# Mutating a minibinder against a SpoIIAA-like protein

Our target is a SpoIIAA-like protein from Pseudomonadota.

Target sequence: MSVRFTIDHAARFVHAVAEGVCTLKDLEDYLDQIVVQGAMPYRKLWDCSQAKYQYTDADVMEVGARVSVYANMDPRGPIAIVATSPSTIEASLRFANLGGAKRPVKVFSTEAEARRWLFSQPEN

Starting binder: GMTEEEKKKKIKFHLIEARIALRLAEKYFKALKEELEKIEETGEGSEEEARRLYKLGVNMLEIAMDKLEEVAEVLAQ

Computed backbone of the complex, before any changes:
Amino acid sequence: MSVRFTIDHAARFVHAVAEGVCTLKDLEDYLDQIVVQGAMPYRKLWDCSQAKYQYTDADVMEVGARVSVYANMDPRGPIAIVATSPSTIEASLRFANLGGAKRPVKVFSTEAEARRWLFSQPEN
Amino acid sequence: GMTEEEKKKKIKFHLIEARIALRLAEKYFKALKEELEKIEETGEGSEEEARRLYKLGVNMLEIAMDKLEEVAEVLAQ
Repeated sequence: MSVRFTIDHAARFVHAVAEGVCTLKDLEDYLDQIVVQGAMPYRKLWDCSQAKYQYTDADVMEVGARVSVYANMDPRGPIAIVATSPSTIEASLRFANLGGAKRPVKVFSTEAEARRWLFSQPEN
Repeated sequence: GMTEEEKKKKIKFHLIEARIALRLAEKYFKALKEELEKIEETGEGSEEEARRLYKLGVNMLEIAMDKLEEVAEVLAQ
């Protein structure tokens, strides 16, 4: 699995790390777990600094439809994205902005800055 | 109206949404079954969690039907 994550229900916090080639299935499996475990409103730290996305417009449509379905349920909590390459930043923002309901999204080059911002944000 | 290309994209998007909602409903009901088994067999499960999983599963079925109705509306144009 190119995506590893932990859900801390007490802290209402998700830490996800993507490494290597991140497939559509890896993203779908991660997103489904966030929904099933009730972590949609939690603060999310998504570290894809060591990841490479390979996706098509059809893949973007699939993820977008998935996020749209989730948005009909619980409001999404804020997400801080750790990414350094321009292509990974663009892809992460594209995915983070898909779906219906808006949520705070910001990109950082370091985990420390991402955590600082993330925990300054309100939960849902 | 929409062009034929726009209709096709809208139909495709809603069909994908419906499929995803149905898959999630299945996952919720599987998790519900597992939670009920914990309650019955070990006394550890949570009735609150079971109720949550049931409600979310049913809600996903409703979302799937709503998306299929959207498809039907586009096809009727």

Every structure here is a computed model, and every binding outcome is predicted rather than measured.

## L53I and K67Q

We begin with L53I and K67Q on the binder's second helix, and predicted affinity decreases sharply. The original residues only graze the target, L53 at V36 and K67 at N72. The mutant cannot be placed reliably on the target, a loss those faint contacts don't explain. The starting design remains the current lead.

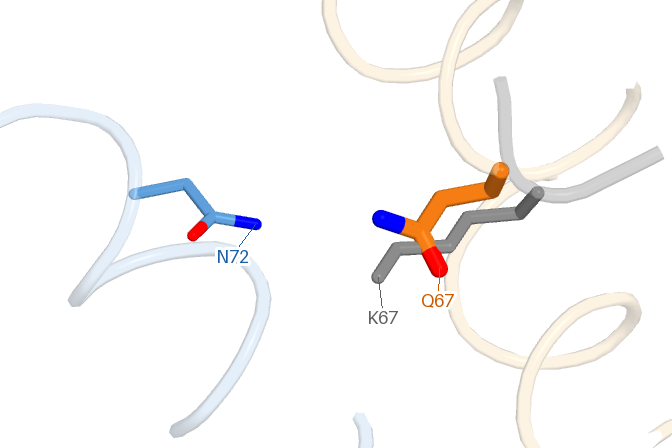
K67Q beside target N72, with the old side chain gray, the new one orange and target residues blue. Dashes in these pictures mark polar contacts in a single prediction; the discussion ignores those that don't recur across predictions.

## L15N and E37Y

Moving to the first helix, L15N with E37Y leaves predicted binding about the same. Neither position holds a steady contact with the target before or after, which probably explains the tolerance, although binder F13 slips off target M61. Neither mutation is kept.

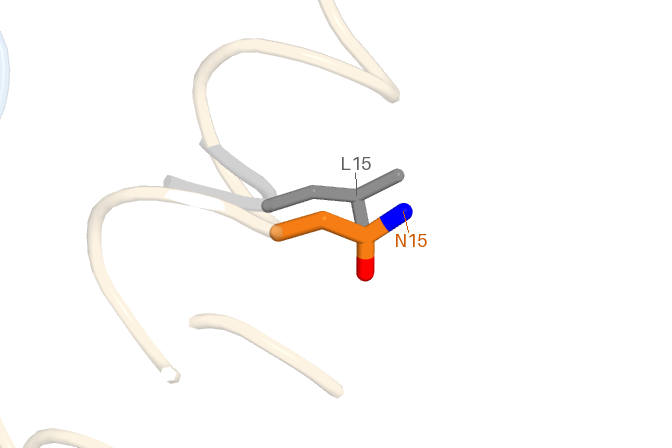
L15N, with no target residue near enough to show.

## Y28F

Y28F, also on the first helix, is predicted to strengthen binding. The tyrosine lies against target V35, V36 and M73 and hydrogen-bonds to the backbone of V35. Phenylalanine gives up that bond but keeps the same neighbors. Perhaps, in this greasy patch, the bond doesn't repay the cost of taking a hydroxyl out of water. This mutant becomes the current lead.

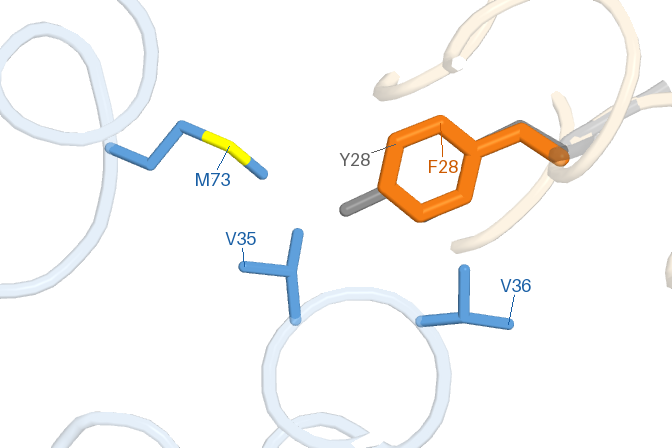
Y28F among target V35, V36 and M73.

## I16M and E17L

Together, I16M and E17L are predicted to weaken binding greatly. On the first helix, I16 rests against target M61, E62 and A65, while E17 meets target A65 and V69 and hydrogen-bonds to S68. Both replacements reach only A65, and binder K12 and F13 lose contacts too. This whole stretch seems to loosen, though we can't divide the blame.

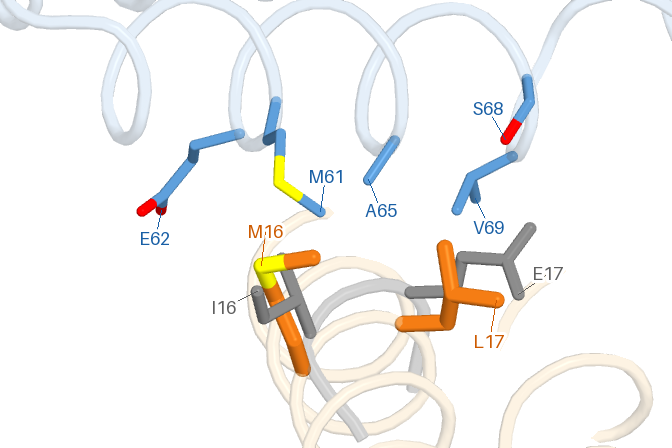
I16M and E17L facing target M61, E62, A65, S68 and V69.

## K12I and I16G

With K12I and I16G, predicted affinity decreases. Binder position 12 lets go of target M61, and glycine at 16 retains just a faint touch of target A65. Glycine removes the side chain and tends to destabilize helices, so either effect could contribute.

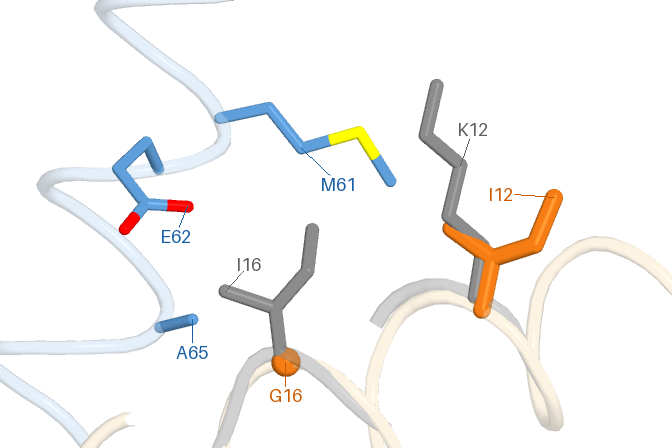
K12I and I16G near target M61, E62 and A65.

## K9R

K9R makes no appreciable difference to predicted affinity. Early in the first helix, the lysine leans on target M61, whereas arginine only skims it. The charge is preserved, and the contact appears dispensable. We keep the lysine.

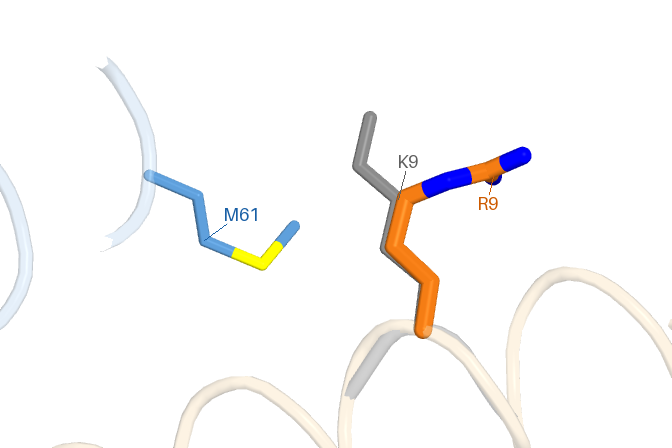
K9R next to target M61.

## R19K and L56E

The R19K and L56E mutant is predicted to bind about as well as the current lead, and isn't carried forward. Binder position 19 loses its salt bridge to target E62, while position 56, on the second helix, brushes target M73 either way. The bridge may be worth little, as is common where water competes for the charges.

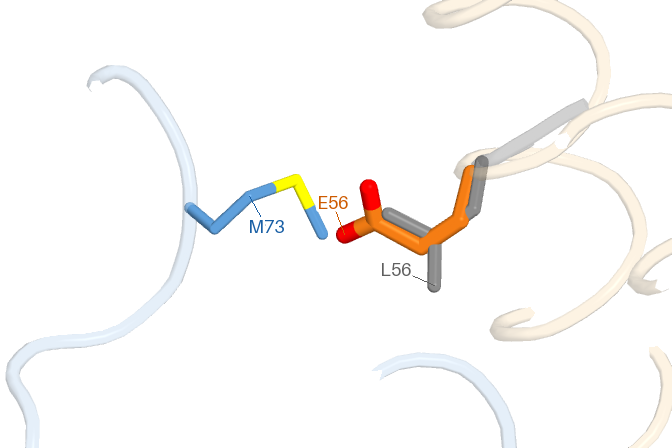
L56E alongside target M73.

## A21W and L24H

Next come A21W and L24H, and predicted affinity decreases steeply. In the middle of the first helix, A21 just reaches target V69, and L24 sits against target D32 and Y70. The mutant has no reliable modeled placement. Tryptophan may crowd the interface, or the more polar histidine may be a poor substitute for leucine.

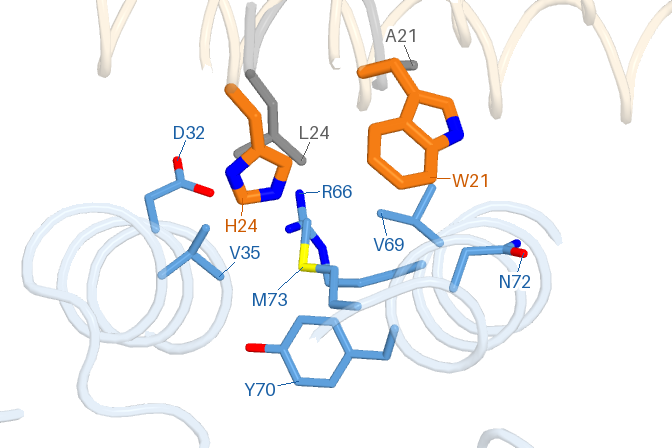
A21W and L24H with target D32, V35, R66, V69, Y70, N72 and M73.

## F13W and A21V

Combining F13W with A21V is predicted to weaken binding. Tryptophan covers target M61, G64 and A65 just as phenylalanine does, and valine presses more firmly on target V69. However, binder I63 parts from target N72, so the added bulk may be nudging the second helix away.

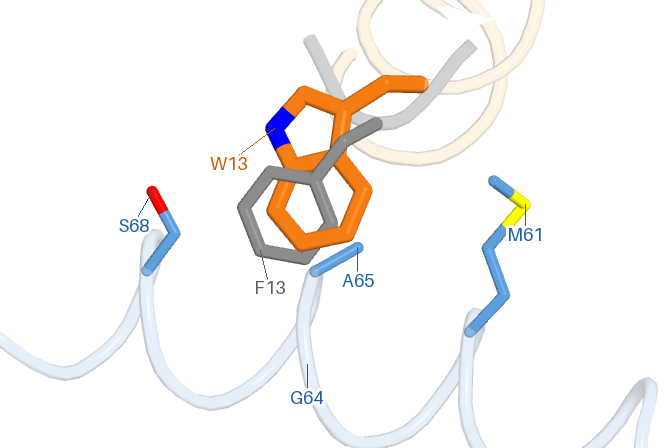
F13W over target M61, G64, A65 and S68.

## K12I and N59L

When K12I is paired with N59L, predicted affinity increases. This time isoleucine keeps the lysine's contact with target M61. On the second helix, N59 grazes target N72, and leucine lightly touches M73 as well. Binder M60 also settles against target V69. Extra nonpolar surface near the target's methionines may help, but neither mutation is isolated. Both enter the current lead.

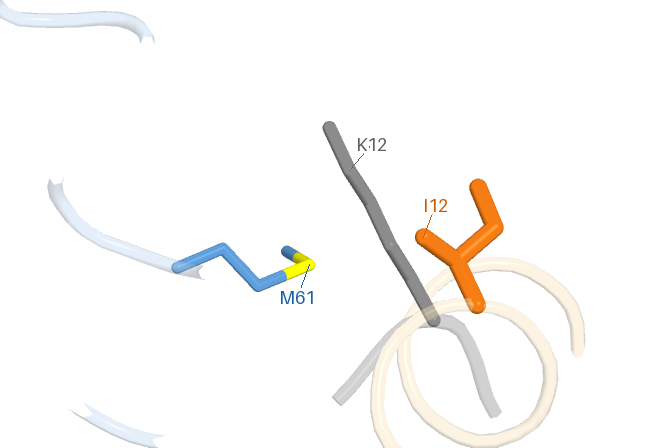
K12I beside target M61.

## L56N and I63V

L56N and I63V, both on the second helix, are predicted to strengthen binding. Asparagine nestles against target M73, which leucine only brushes, and valine preserves the contact with target N72. Binder I12, meanwhile, loses target M61. The pair may let the second helix seat more comfortably, and this mutant is now the current lead.

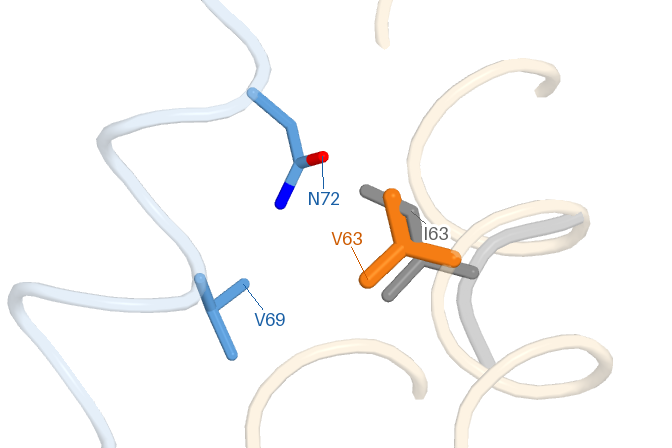
I63V near target V69 and N72.

## F13I and I16N

Back on the first helix, the F13I and I16N mutant is predicted to bind worse. The ring's contacts with target M61, G64 and A65 disappear, and position 16 trades nonpolar contact with target A65 for a hydrogen bond to E62. Binder E17 also leaves A65. The new bond apparently can't make up for the lost packing.

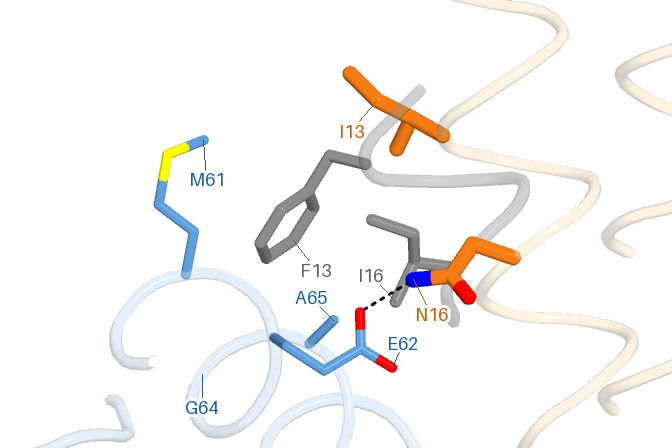
F13I and I16N opposite target M61, E62, G64 and A65.

## I20T and L24F

I20T with L24F brings a large decrease in predicted affinity. Threonine still meets target R66 and V69 but loses A65. Phenylalanine keeps target D32 and Y70 and adds V35 and R66, while binder K27 reaches target V36. So extra contacts don't guarantee a better prediction. A buried hydroxyl at 20 or an oversized ring at 24 could be responsible.

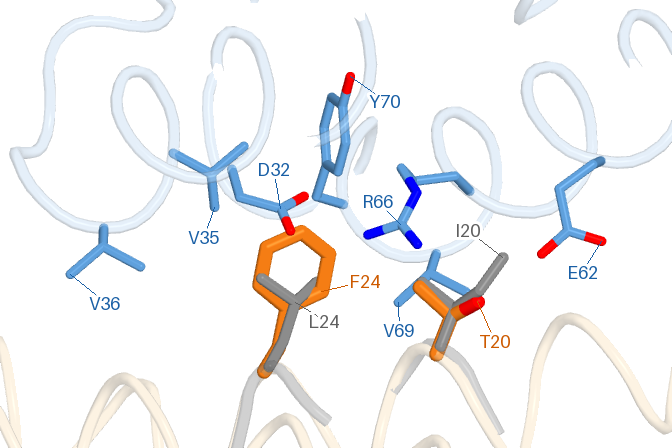
I20T and L24F with target D32, V35, V36, E62, R66, V69 and Y70.

## I20D

On its own, I20D is predicted to weaken binding. Aspartate forms a salt bridge with target R66 but abandons A65 and V69. Binder R23 and K27 now sit near the like charge of R66, as binder R19 moves clear, and binder V63 loses target N72. The site appears to value isoleucine's hydrophobic fit over charge pairing.

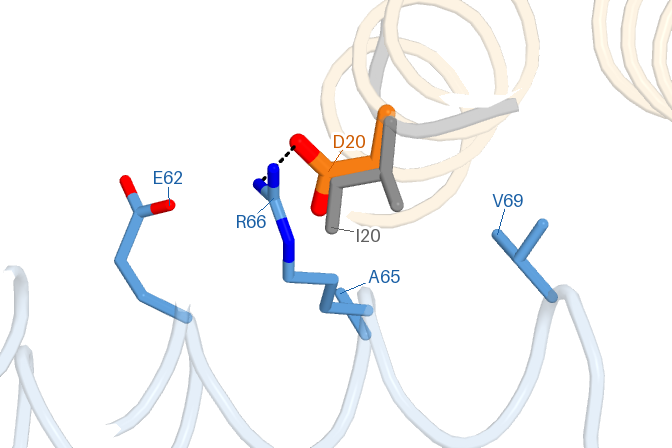
I20D amid target E62, A65, R66 and V69.

## E17D

Predicted affinity decreases with E17D. Aspartate has the same charge but is one carbon shorter. It still touches target V69, yet loses A65 and the hydrogen bond to S68. Binder F13 and I16 come off A65 too, suggesting that glutamate's reach helps hold this part of the helix in place.

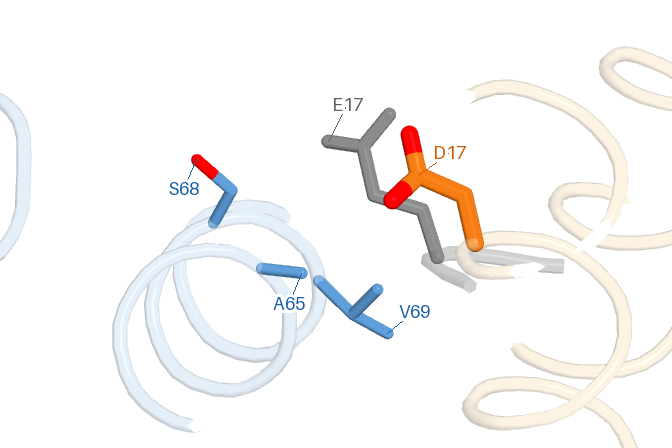
E17D facing target A65, S68 and V69.

## I16V and A21I

The mutant carrying I16V and A21I is predicted to bind worse. Locally it gains, with valine adding target E62 to A65 and isoleucine bearing on target V69. Other contacts form too, but binder L24, F28 and M60 lose target Y70, M73 and V69, respectively. A larger residue at 21 may act as a wedge, shifting the surrounding packing.

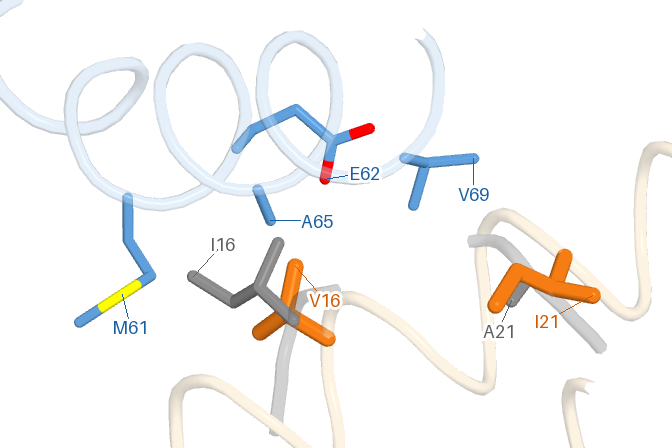
I16V and A21I near target M61, E62, A65 and V69.

## R19K and M60D

R19K plus M60D is predicted to weaken binding. Here lysine maintains the salt bridge to target E62. Binder M60 spans target V69 and M73, whereas aspartate reaches only M73. Since R19K is tolerated in its earlier pairing, the likelier cause is putting a charge against this hydrophobic patch.

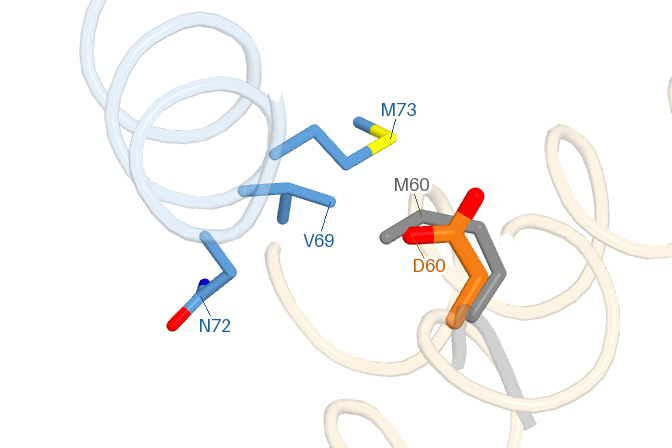
M60D beside target V69, N72 and M73.

## E17P

With E17P, the design is predicted to bind worse. Proline loses target A65 and the S68 hydrogen bond, and scarcely reaches V69. Binder F13 also lifts off target M61, G64 and A65. Lacking a backbone amide hydrogen, proline may distort the helix as well.

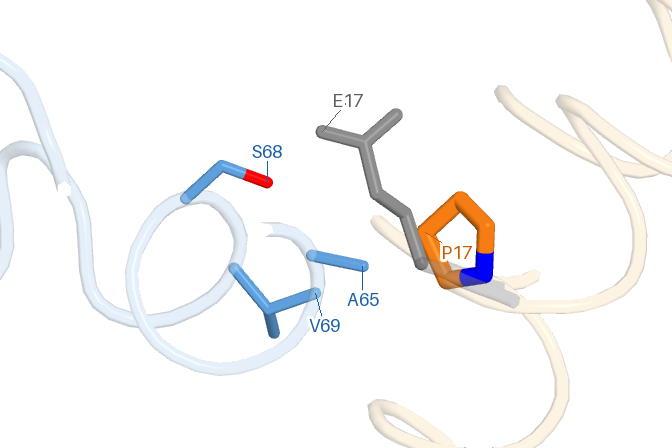
E17P opposite target A65, S68 and V69.

## R51E and V58L

R51E and V58L leave predicted affinity essentially unchanged. Neither second-helix position engages the target steadily in either form, which probably explains why even a charge reversal is tolerated. The current lead stands.

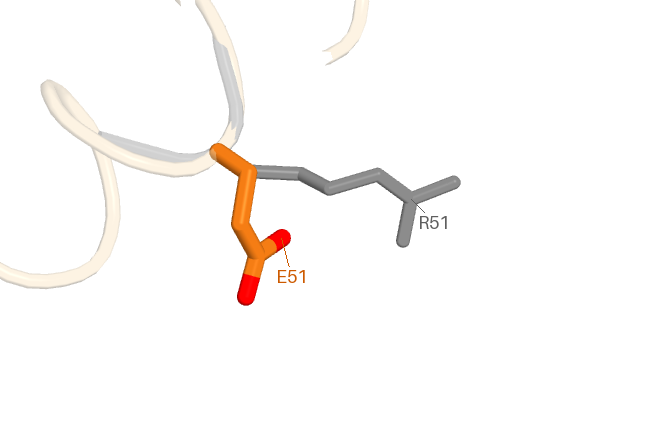
R51E, with no target residue within drawing range.

## The design with K12I, Y28F, L56N, N59L and I63V

The best design overall carries K12I, Y28F, L56N, N59L and I63V. It is predicted to bind far better than the starting binder, and its interface is modeled with confidence.

Final binder: GMTEEEKKKKIIFHLIEARIALRLAEKFFKALKEELEKIEETGEGSEEEARRLYKNGVLMLEVAMDKLEEVAEVLAQ

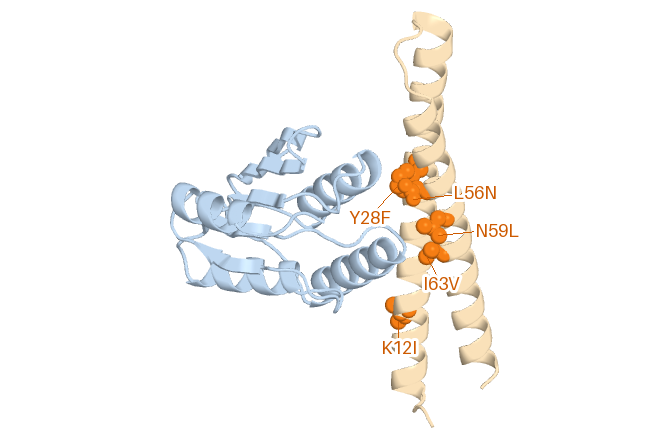
The final complex, with the target pale blue, the binder pale orange and side chains that differ from the start as orange spheres.

So what does this target want? Along the binder's first helix, the predictions favor phenylalanine at 13 over target M61, G64 and A65, with isoleucines at 16 and 20 covering A65, R66 and V69. Position 17 does best with glutamate, long enough to reach target S68. Farther along, the favored design sets L24 against target D32 and Y70, and a ring without a hydroxyl at 28 against target V35, V36 and M73. Binder R19 and K27 pair with target E62 and D32, though the R19 bridge looks dispensable.

On the second helix, the predictions favor a nonpolar methionine at 60 across target V69 and M73. Binder N56 and V63, favored as a pair, meet target M73 and N72, while binder R52 hydrogen-bonds to the backbone of target V36.

The predictions argue against aspartate or proline at 17, and against trading hydrophobic packing for polarity at 16, 20 or 60. They also favor leaving alanine at 21, although the evidence at 16, 21 and 60 comes entirely from paired mutations. Above all, they favor a close, largely nonpolar fit along target A65, V69 and M73, without added bulk that could pry it apart.